Q: What is the target?

A: It is a DUF488 domain-containing protein from Nitrospirota, possibly just one domain of it. The binder is a nanobody of 123 residues.

Q: Where does the nanobody sit, and what are the starting sequences?

A: It sits on a patch of helices and loops. Structures and binding outcomes alike are computed here, and none is measured.

Target: MRLITRSFDNIPPEDQGYTVYAISTTKPQRYRDVTILWLFVPTYDAQIEYNKTKDSNKLNERMITILKHRASAIEDWVKSNSNAKICLVCWENLASCHRKLVADAIREAGEKAGVSVIVDIG

Starting nanobody: QVQLVESGGGLVQAGGSLRLSCAASGRTFSESALAWFRQAPGKEREFVAAVYPERFTDYADSVKGRFTISRDNAKNTVFLQMNSLKPEDTAVYYCAAKVPVDTGDYYGLQQYWGQGTQVTVSS

Here is the predicted structure of the unmutated complex.
Amino acid sequence: MRLITRSFDNIPPEDQGYTVYAISTTKPQRYRDVTILWLFVPTYDAQIEYNKTKDSNKLNERMITILKHRASAIEDWVKSNSNAKICLVCWENLASCHRKLVADAIREAGEKAGVSVIVDIG
Amino acid sequence: QVQLVESGGGLVQAGGSLRLSCAASGRTFSESALAWFRQAPGKEREFVAAVYPERFTDYADSVKGRFTISRDNAKNTVFLQMNSLKPEDTAVYYCAAKVPVDTGDYYGLQQYWGQGTQVTVSS
Repeated sequence: MRLITRSFDNIPPEDQGYTVYAISTTKPQRYRDVTILWLFVPTYDAQIEYNKTKDSNKLNERMITILKHRASAIEDWVKSNSNAKICLVCWENLASCHRKLVADAIREAGEKAGVSVIVDIG
Repeated sequence: QVQLVESGGGLVQAGGSLRLSCAASGRTFSESALAWFRQAPGKEREFVAAVYPERFTDYADSVKGRFTISRDNAKNTVFLQMNSLKPEDTAVYYCAAKVPVDTGDYYGLQQYWGQGTQVTVSS
């Protein structure tokens, strides 16, 4: 598997062969047809808490727990995509975007599954 | 663009069960995250359960093991099976659909809400 993470402003050209998924709950209108991969989206209660507090550190702590609870589903997803080129996108903003946490969870799942995962976080 | 109508609420004794239904109309139900929320008198609306297009589910800790959310995409319906009901489950229950918006907001809460259905659990 080759995994990249990007913002919506930096989606690679189609001829590079990446399958693109959004891991945000919102998308720019020009990318309305990009599929949301809900497996990597924070739970509703985590989203609500973040909207009240704007505390990205607490959101990241919640996201770590969420990804641990989803670990079996992530491992299955990695096995099913072992030869894929995948781009995960969210909104540009952040030192602390959860796409880094997601990339780390996918790398860990690949190690457990015996799947090579090459990661480029952007 | 999305309309949501809840049904199935009522009065039940503690330990009893209820099944809530939410009929949805409008766009792209099968691509939406669907959820139940509840609001007790004098409290803020709180998350209960969600079901996603990938068919995995999330639950609030207070209902985990007692409530089951499900969806029937052919009928555009989301369900909440509530077992082992407690007086603290007394609330108005709202169906919600999360719809993507073009705002630049990382975790926008642009949701469509139903009108709610009352659940009352007597001790």

The site includes the target's loop residues Thr26, Trp38 and Thr43 and its helical residues Tyr44, Gln47 and Arg70. Numbering is sequential along each chain, with no antibody scheme. Every swap is in the nanobody, and each candidate is compared with the template, the best design so far.

Q: What is the verdict on Pro100 to Gln, in CDR3?

A: Beneficial, by prediction, so it becomes the template. Pro100 rests on the target's Ile36, whereas Gln100 only grazes Lys27 and Ile36. The pose shifts, and CDR3 trades some contacts for hydrogen bonds to the target's Lys27 and Gln29. Removing the rigid proline may let the loop resettle.

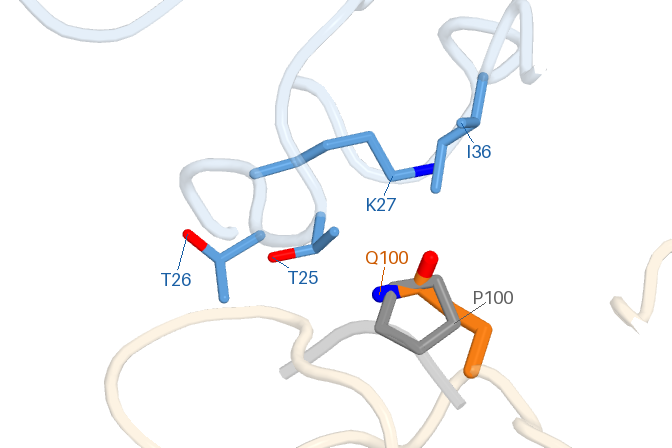
Pro100 to Gln is shown near the target's Thr25, Thr26, Lys27 and Ile36, with the old side chain gray, the new one orange and target residues blue. Each close-up shows one of several predicted models, with close polar atoms joined by dashes; a bond that most other predictions lack is treated as absent in the text.

Q: Does Tyr107 to Lys, also in CDR3, reduce affinity for the target?

A: Yes, predicted affinity falls. Tyr107 lies against the target's Lys27, Gln29 and Arg32 and makes a backbone hydrogen bond with Lys27. Lysine holds no lasting contact, plausibly because it puts a positive charge beside positive residues and offers no flat ring.

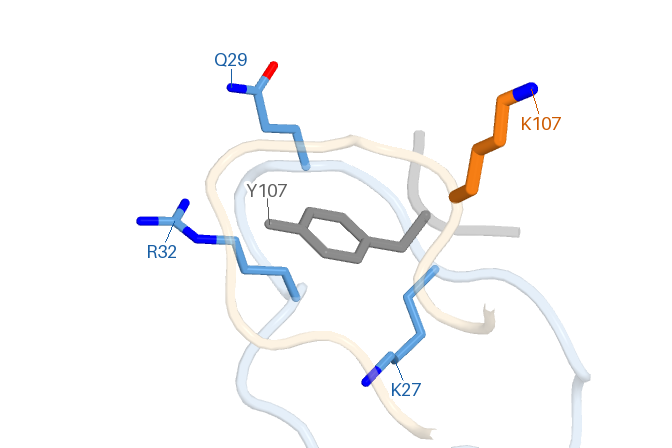
Tyr107 to Lys is shown with the target's Lys27, Gln29 and Arg32.

Q: Does Ala35 to Val, in CDR1, strengthen or weaken the complex?

A: It weakens the modelled complex. Ala35 sits against the target's Tyr44. Valine loses that contact, and the binder's Ala33 loses Tyr44 too, suggesting that a branched side chain crowds the ring out of place.

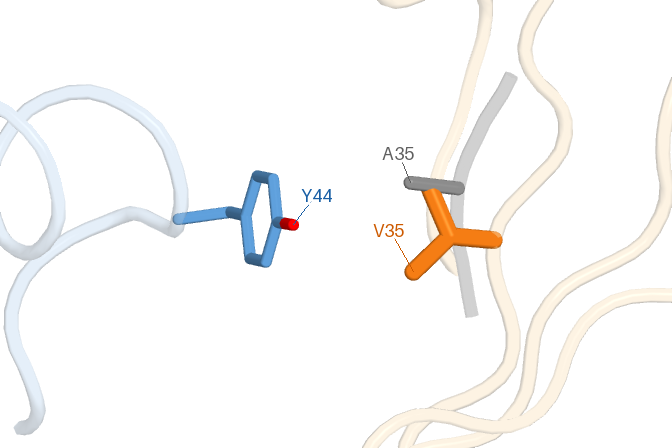
Ala35 to Val is shown with the target's Tyr44.

Q: How about Glu54 to Gln, in CDR2?

A: It is predicted to be beneficial and is carried forward. Glu54 hydrogen-bonds to the backbone of the target's Trp38, while Gln54 bonds to the backbone of both Ile36 and Trp38. An amide can donate as well as accept hydrogen bonds, which may help in this template.

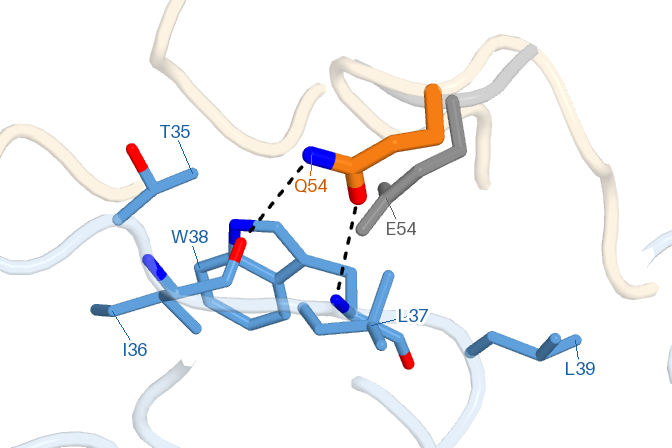
Glu54 to Gln is shown with the target's Thr35, Ile36, Leu37, Trp38 and Leu39.

Q: Do Tyr52 to Asn and Asp58 to Glu, together in CDR2, reduce affinity?

A: No, they raise predicted affinity, and both enter the template. Asn52 keeps tyrosine's contact with the target's Trp38 but drops its bond to the Tyr44 backbone. The longer Glu58 exchanges a salt bridge with the target's Arg70 for one with Arg62. It also hydrogen-bonds to Thr43 and the backbone of Tyr44 and Asp45, despite Asp45's like charge. This candidate alone cannot divide the credit.

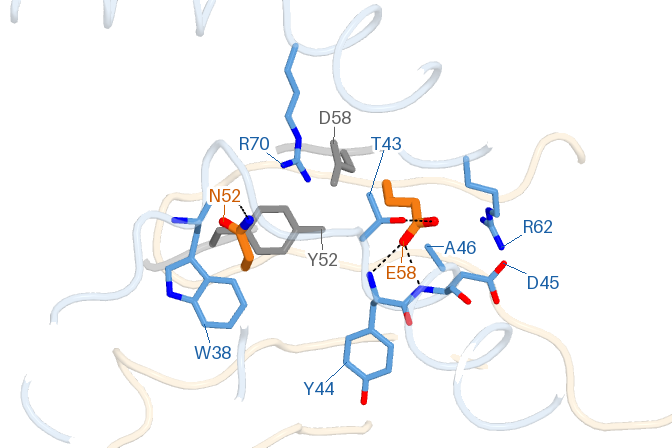
Tyr52 to Asn and Asp58 to Glu are shown with the target's Trp38, Thr43, Tyr44, Asp45, Ala46, Arg62 and Arg70.

Q: Does Tyr106 to Gly, in CDR3, make the complex stronger or weaker?

A: Neither, in the prediction, so the template stays. The tyrosine's contact with the target's Thr26 disappears, but the binder's Gln100 takes up that residue. The loop seems able to rearrange and compensate.

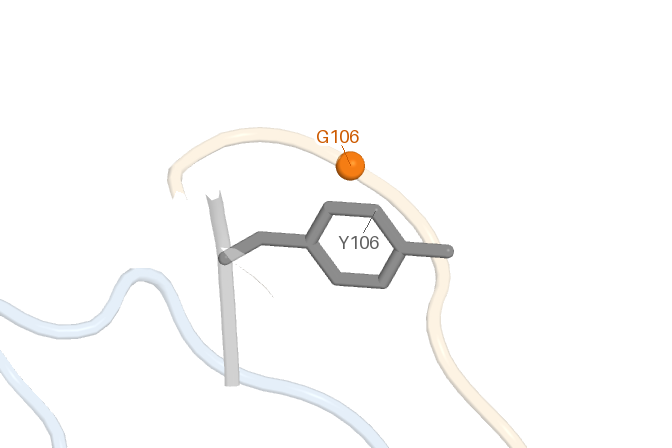
Tyr106 to Gly is shown with the old binder laid onto the new pose and no target residue close enough to draw.

Q: What is the verdict on Glu31 to Asp with Ala33 to Met, in CDR1?

A: The pair is computed to be beneficial and is kept. Position 31 only brushes the target's Trp38 either way. Ala33 touches the target's Trp38 and Tyr44, and the long, flexible methionine reaches Thr43 and Gln47 as well. That extra packing is the likelier cause, though neither swap is tested alone.

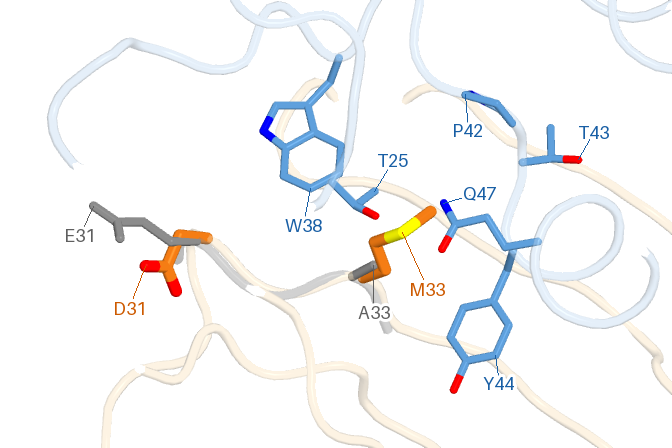
Glu31 to Asp and Ala33 to Met are shown with the target's Thr25, Trp38, Pro42, Thr43, Tyr44 and Gln47.

Q: Does Met33 to Ile lower affinity?

A: Yes, it lowers predicted affinity. Isoleucine keeps the target's Trp38 and Tyr44 but misses Thr43 and Gln47, and the binder's Asn52 loses a hydrogen bond to the Trp38 backbone. Both side chains are hydrophobic, so reach and shape probably make the difference.

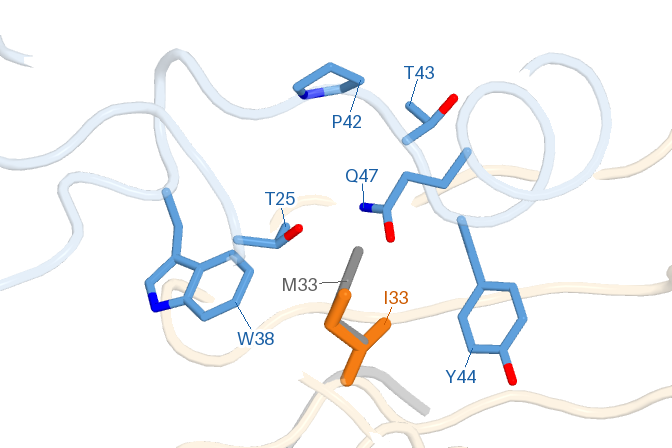
Met33 to Ile is shown with the target's Thr25, Trp38, Pro42, Thr43, Tyr44 and Gln47.

Q: Does returning Asn52 to Tyr strengthen or weaken the complex?

A: It greatly weakens the predicted complex. In this template Asn52 hydrogen-bonds to the backbone of the target's Trp38. Tyrosine bonds to the Tyr44 backbone instead, while the binder's Gln54 and Glu58 lose their bonds to Leu39 and Thr43. The bulky ring seems to disturb the CDR2 network, which supports a role for Asn52 in the earlier paired gain.

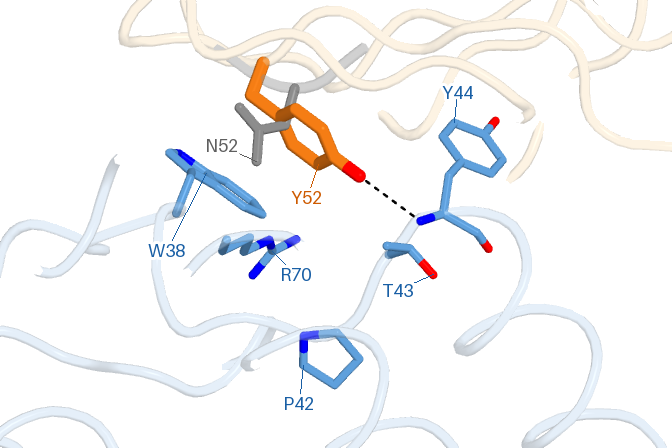
Asn52 to Tyr is shown with the target's Trp38, Pro42, Thr43, Tyr44 and Arg70.

Q: And the verdict on returning Gln54 to Glu?

A: About neutral, by prediction, and Gln54 stays. Glutamate still touches the target's Trp38 but gives up the bonds to the Trp38 and Leu39 backbone. The contacts don't explain why that costs so little. Glutamine's earlier advantage may depend on its surroundings.

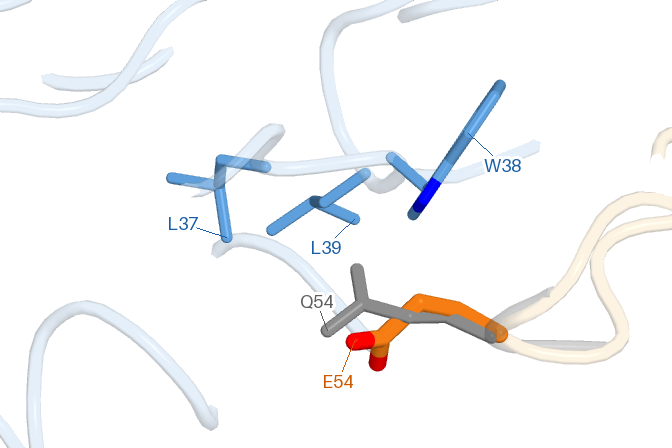
Gln54 to Glu is shown with the target's Leu37, Trp38 and Leu39.

Q: Does Leu34 to Arg, in CDR1, reduce affinity?

A: No, expected affinity is about the same, and the template is unchanged. Either residue hardly meets the target's Tyr44, so the side chain probably points away from the interface.

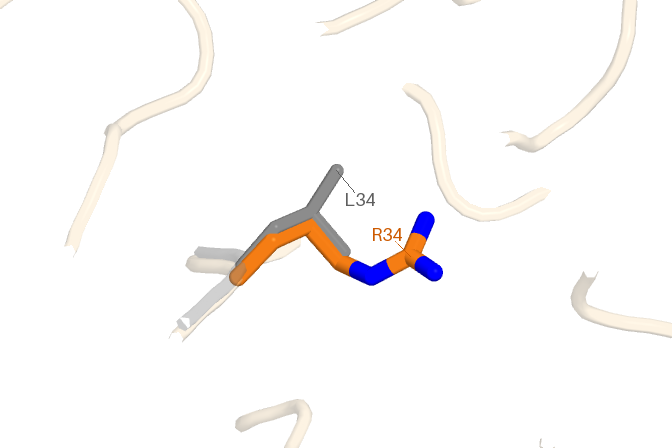
Leu34 to Arg is shown with no target residue close enough to draw.

Q: Does Ala35 to Val, with Gln111 to Leu in CDR3, strengthen or weaken the complex?

A: The pair weakens it sharply in the model. Gln111 lies against the target's Tyr44 and hydrogen-bonds to it, whereas leucine cannot form that bond and scarcely touches the ring. Val35 does contact Tyr44 this time, but the binder's Ala50 no longer does. Since valine is unfavorable alone in an earlier template, the loss cannot be pinned on Leu111.

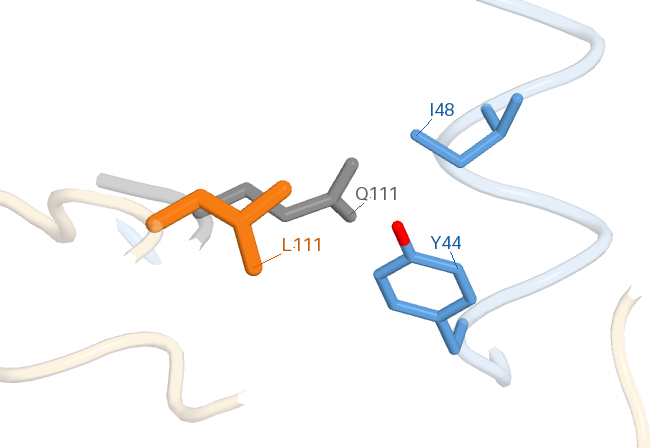
Gln111 to Leu is shown with the target's Tyr44 and Ile48.

Q: What is the verdict on Phe56 to Lys, in CDR2?

A: Strongly detrimental, the prediction says. Phe56 nestles against the target's Trp38, Leu39, Arg70 and Ala73. Lysine keeps none of these steadily, and the binder's Asn52 and Gln54 lose their bonds to the Trp38 backbone. The ring probably anchors CDR2, while a positive charge suits neither the hydrophobic patch nor Arg70.

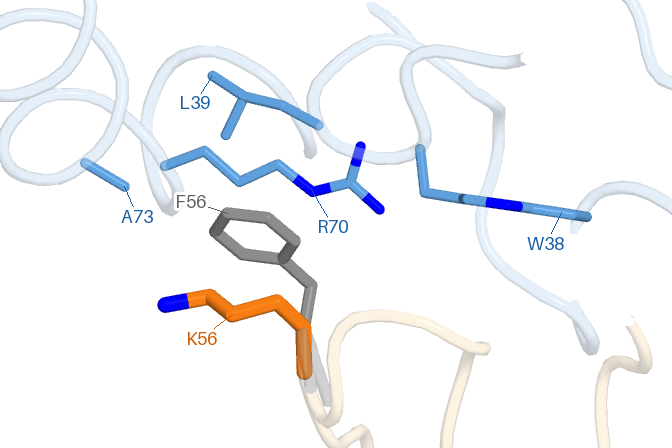
Phe56 to Lys is shown with the target's Trp38, Leu39, Arg70 and Ala73.

Q: Does Pro53 to Gly, in the same loop, reduce affinity?

A: Yes, computed affinity drops. Proline's ring rests on the target's Trp38, which glycine only skims. The binder's Asp31 gains a hydrogen bond to Trp38, but that apparently cannot offset the lost packing and, perhaps, a looser loop.

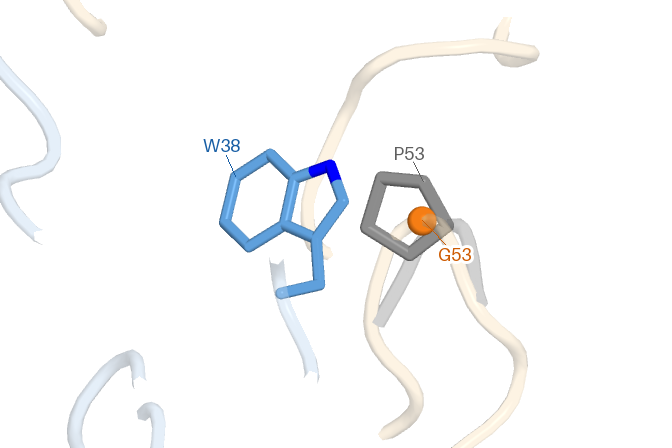
Pro53 to Gly is shown with the target's Trp38.

Q: Does Ala35 to Glu strengthen or weaken the complex?

A: It is predicted to weaken it greatly. Alanine fits against the target's Tyr44, but with glutamate the model finds no reliable binding arrangement, so the new contacts are unknown. A larger, charged group in a tight space is a plausible cause, consistent with the valine results.

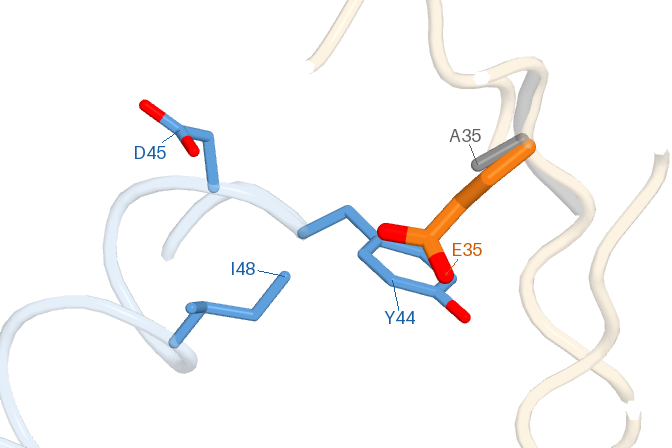
Ala35 to Glu is shown with the variant laid onto the earlier design's pose, beside the target's Tyr44, Asp45 and Ile48.

Q: What is the verdict on Lys98 to Leu, in CDR3?

A: Beneficial in the prediction, and it becomes the template. Lys98 touches the target's Tyr44 and hydrogen-bonds to Gln47. Leucine gives up the bond but fits against Tyr44, Gln47 and Ile48, and the binder's Leu109 gains contact with Thr26 and Gln47. Hydrophobic packing appears to suit this spot better than a partly buried charge.

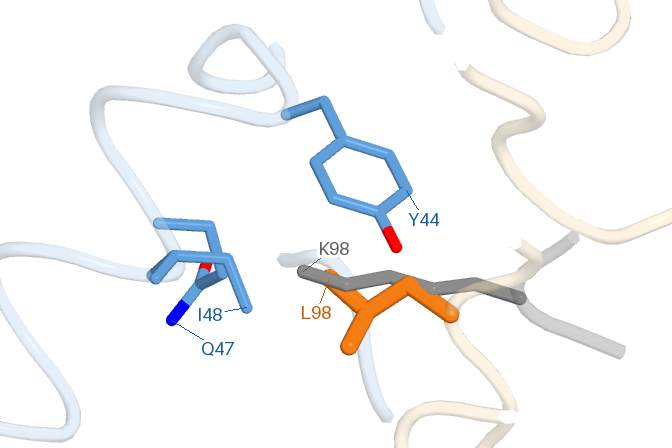
Lys98 to Leu is shown with the target's Tyr44, Gln47 and Ile48.

Q: Which design comes out best overall?

A: That last candidate, which carries Asp31, Met33, Asn52, Gln54, Glu58, Leu98 and Gln100. It is predicted to bind far better than the starting nanobody, and its interface is modelled with confidence.

Final nanobody: QVQLVESGGGLVQAGGSLRLSCAASGRTFSDSMLAWFRQAPGKEREFVAAVNPQRFTEYADSVKGRFTISRDNAKNTVFLQMNSLKPEDTAVYYCAALVQVDTGDYYGLQQYWGQGTQVTVSS

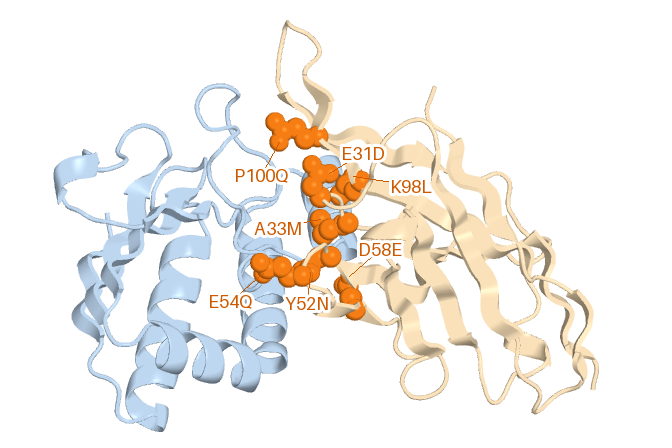
The whole final complex is shown with the target pale blue, the binder pale orange and the side chains that differ from the start as orange spheres.

Q: So what does this target want from a binder?

A: The predictions favor a close fit around the target's Trp38 and Tyr44. Around Tyr44, that means a small alanine at binder position 35, a long, flexible methionine at 33 and a hydrophobic leucine at 98. Gln111 adds a hydrogen bond, though its separate value is untested.

Around Trp38, they favor a compact, polar asparagine at binder position 52, proline at 53 and an aromatic phenylalanine at 56. Glu58 links to the target's Thr43 and Arg62, but its benefit is seen only alongside Asn52. In CDR3, they prefer glutamine to proline at 100 and tyrosine to lysine at 107. Binder positions 34 and 106 tolerate the swaps tried, as does 54 in the later template.

The predictions argue against larger side chains at binder position 35, branched isoleucine at 33, bulky tyrosine at 52, glycine at 53, and lysine at 56, 98 or 107.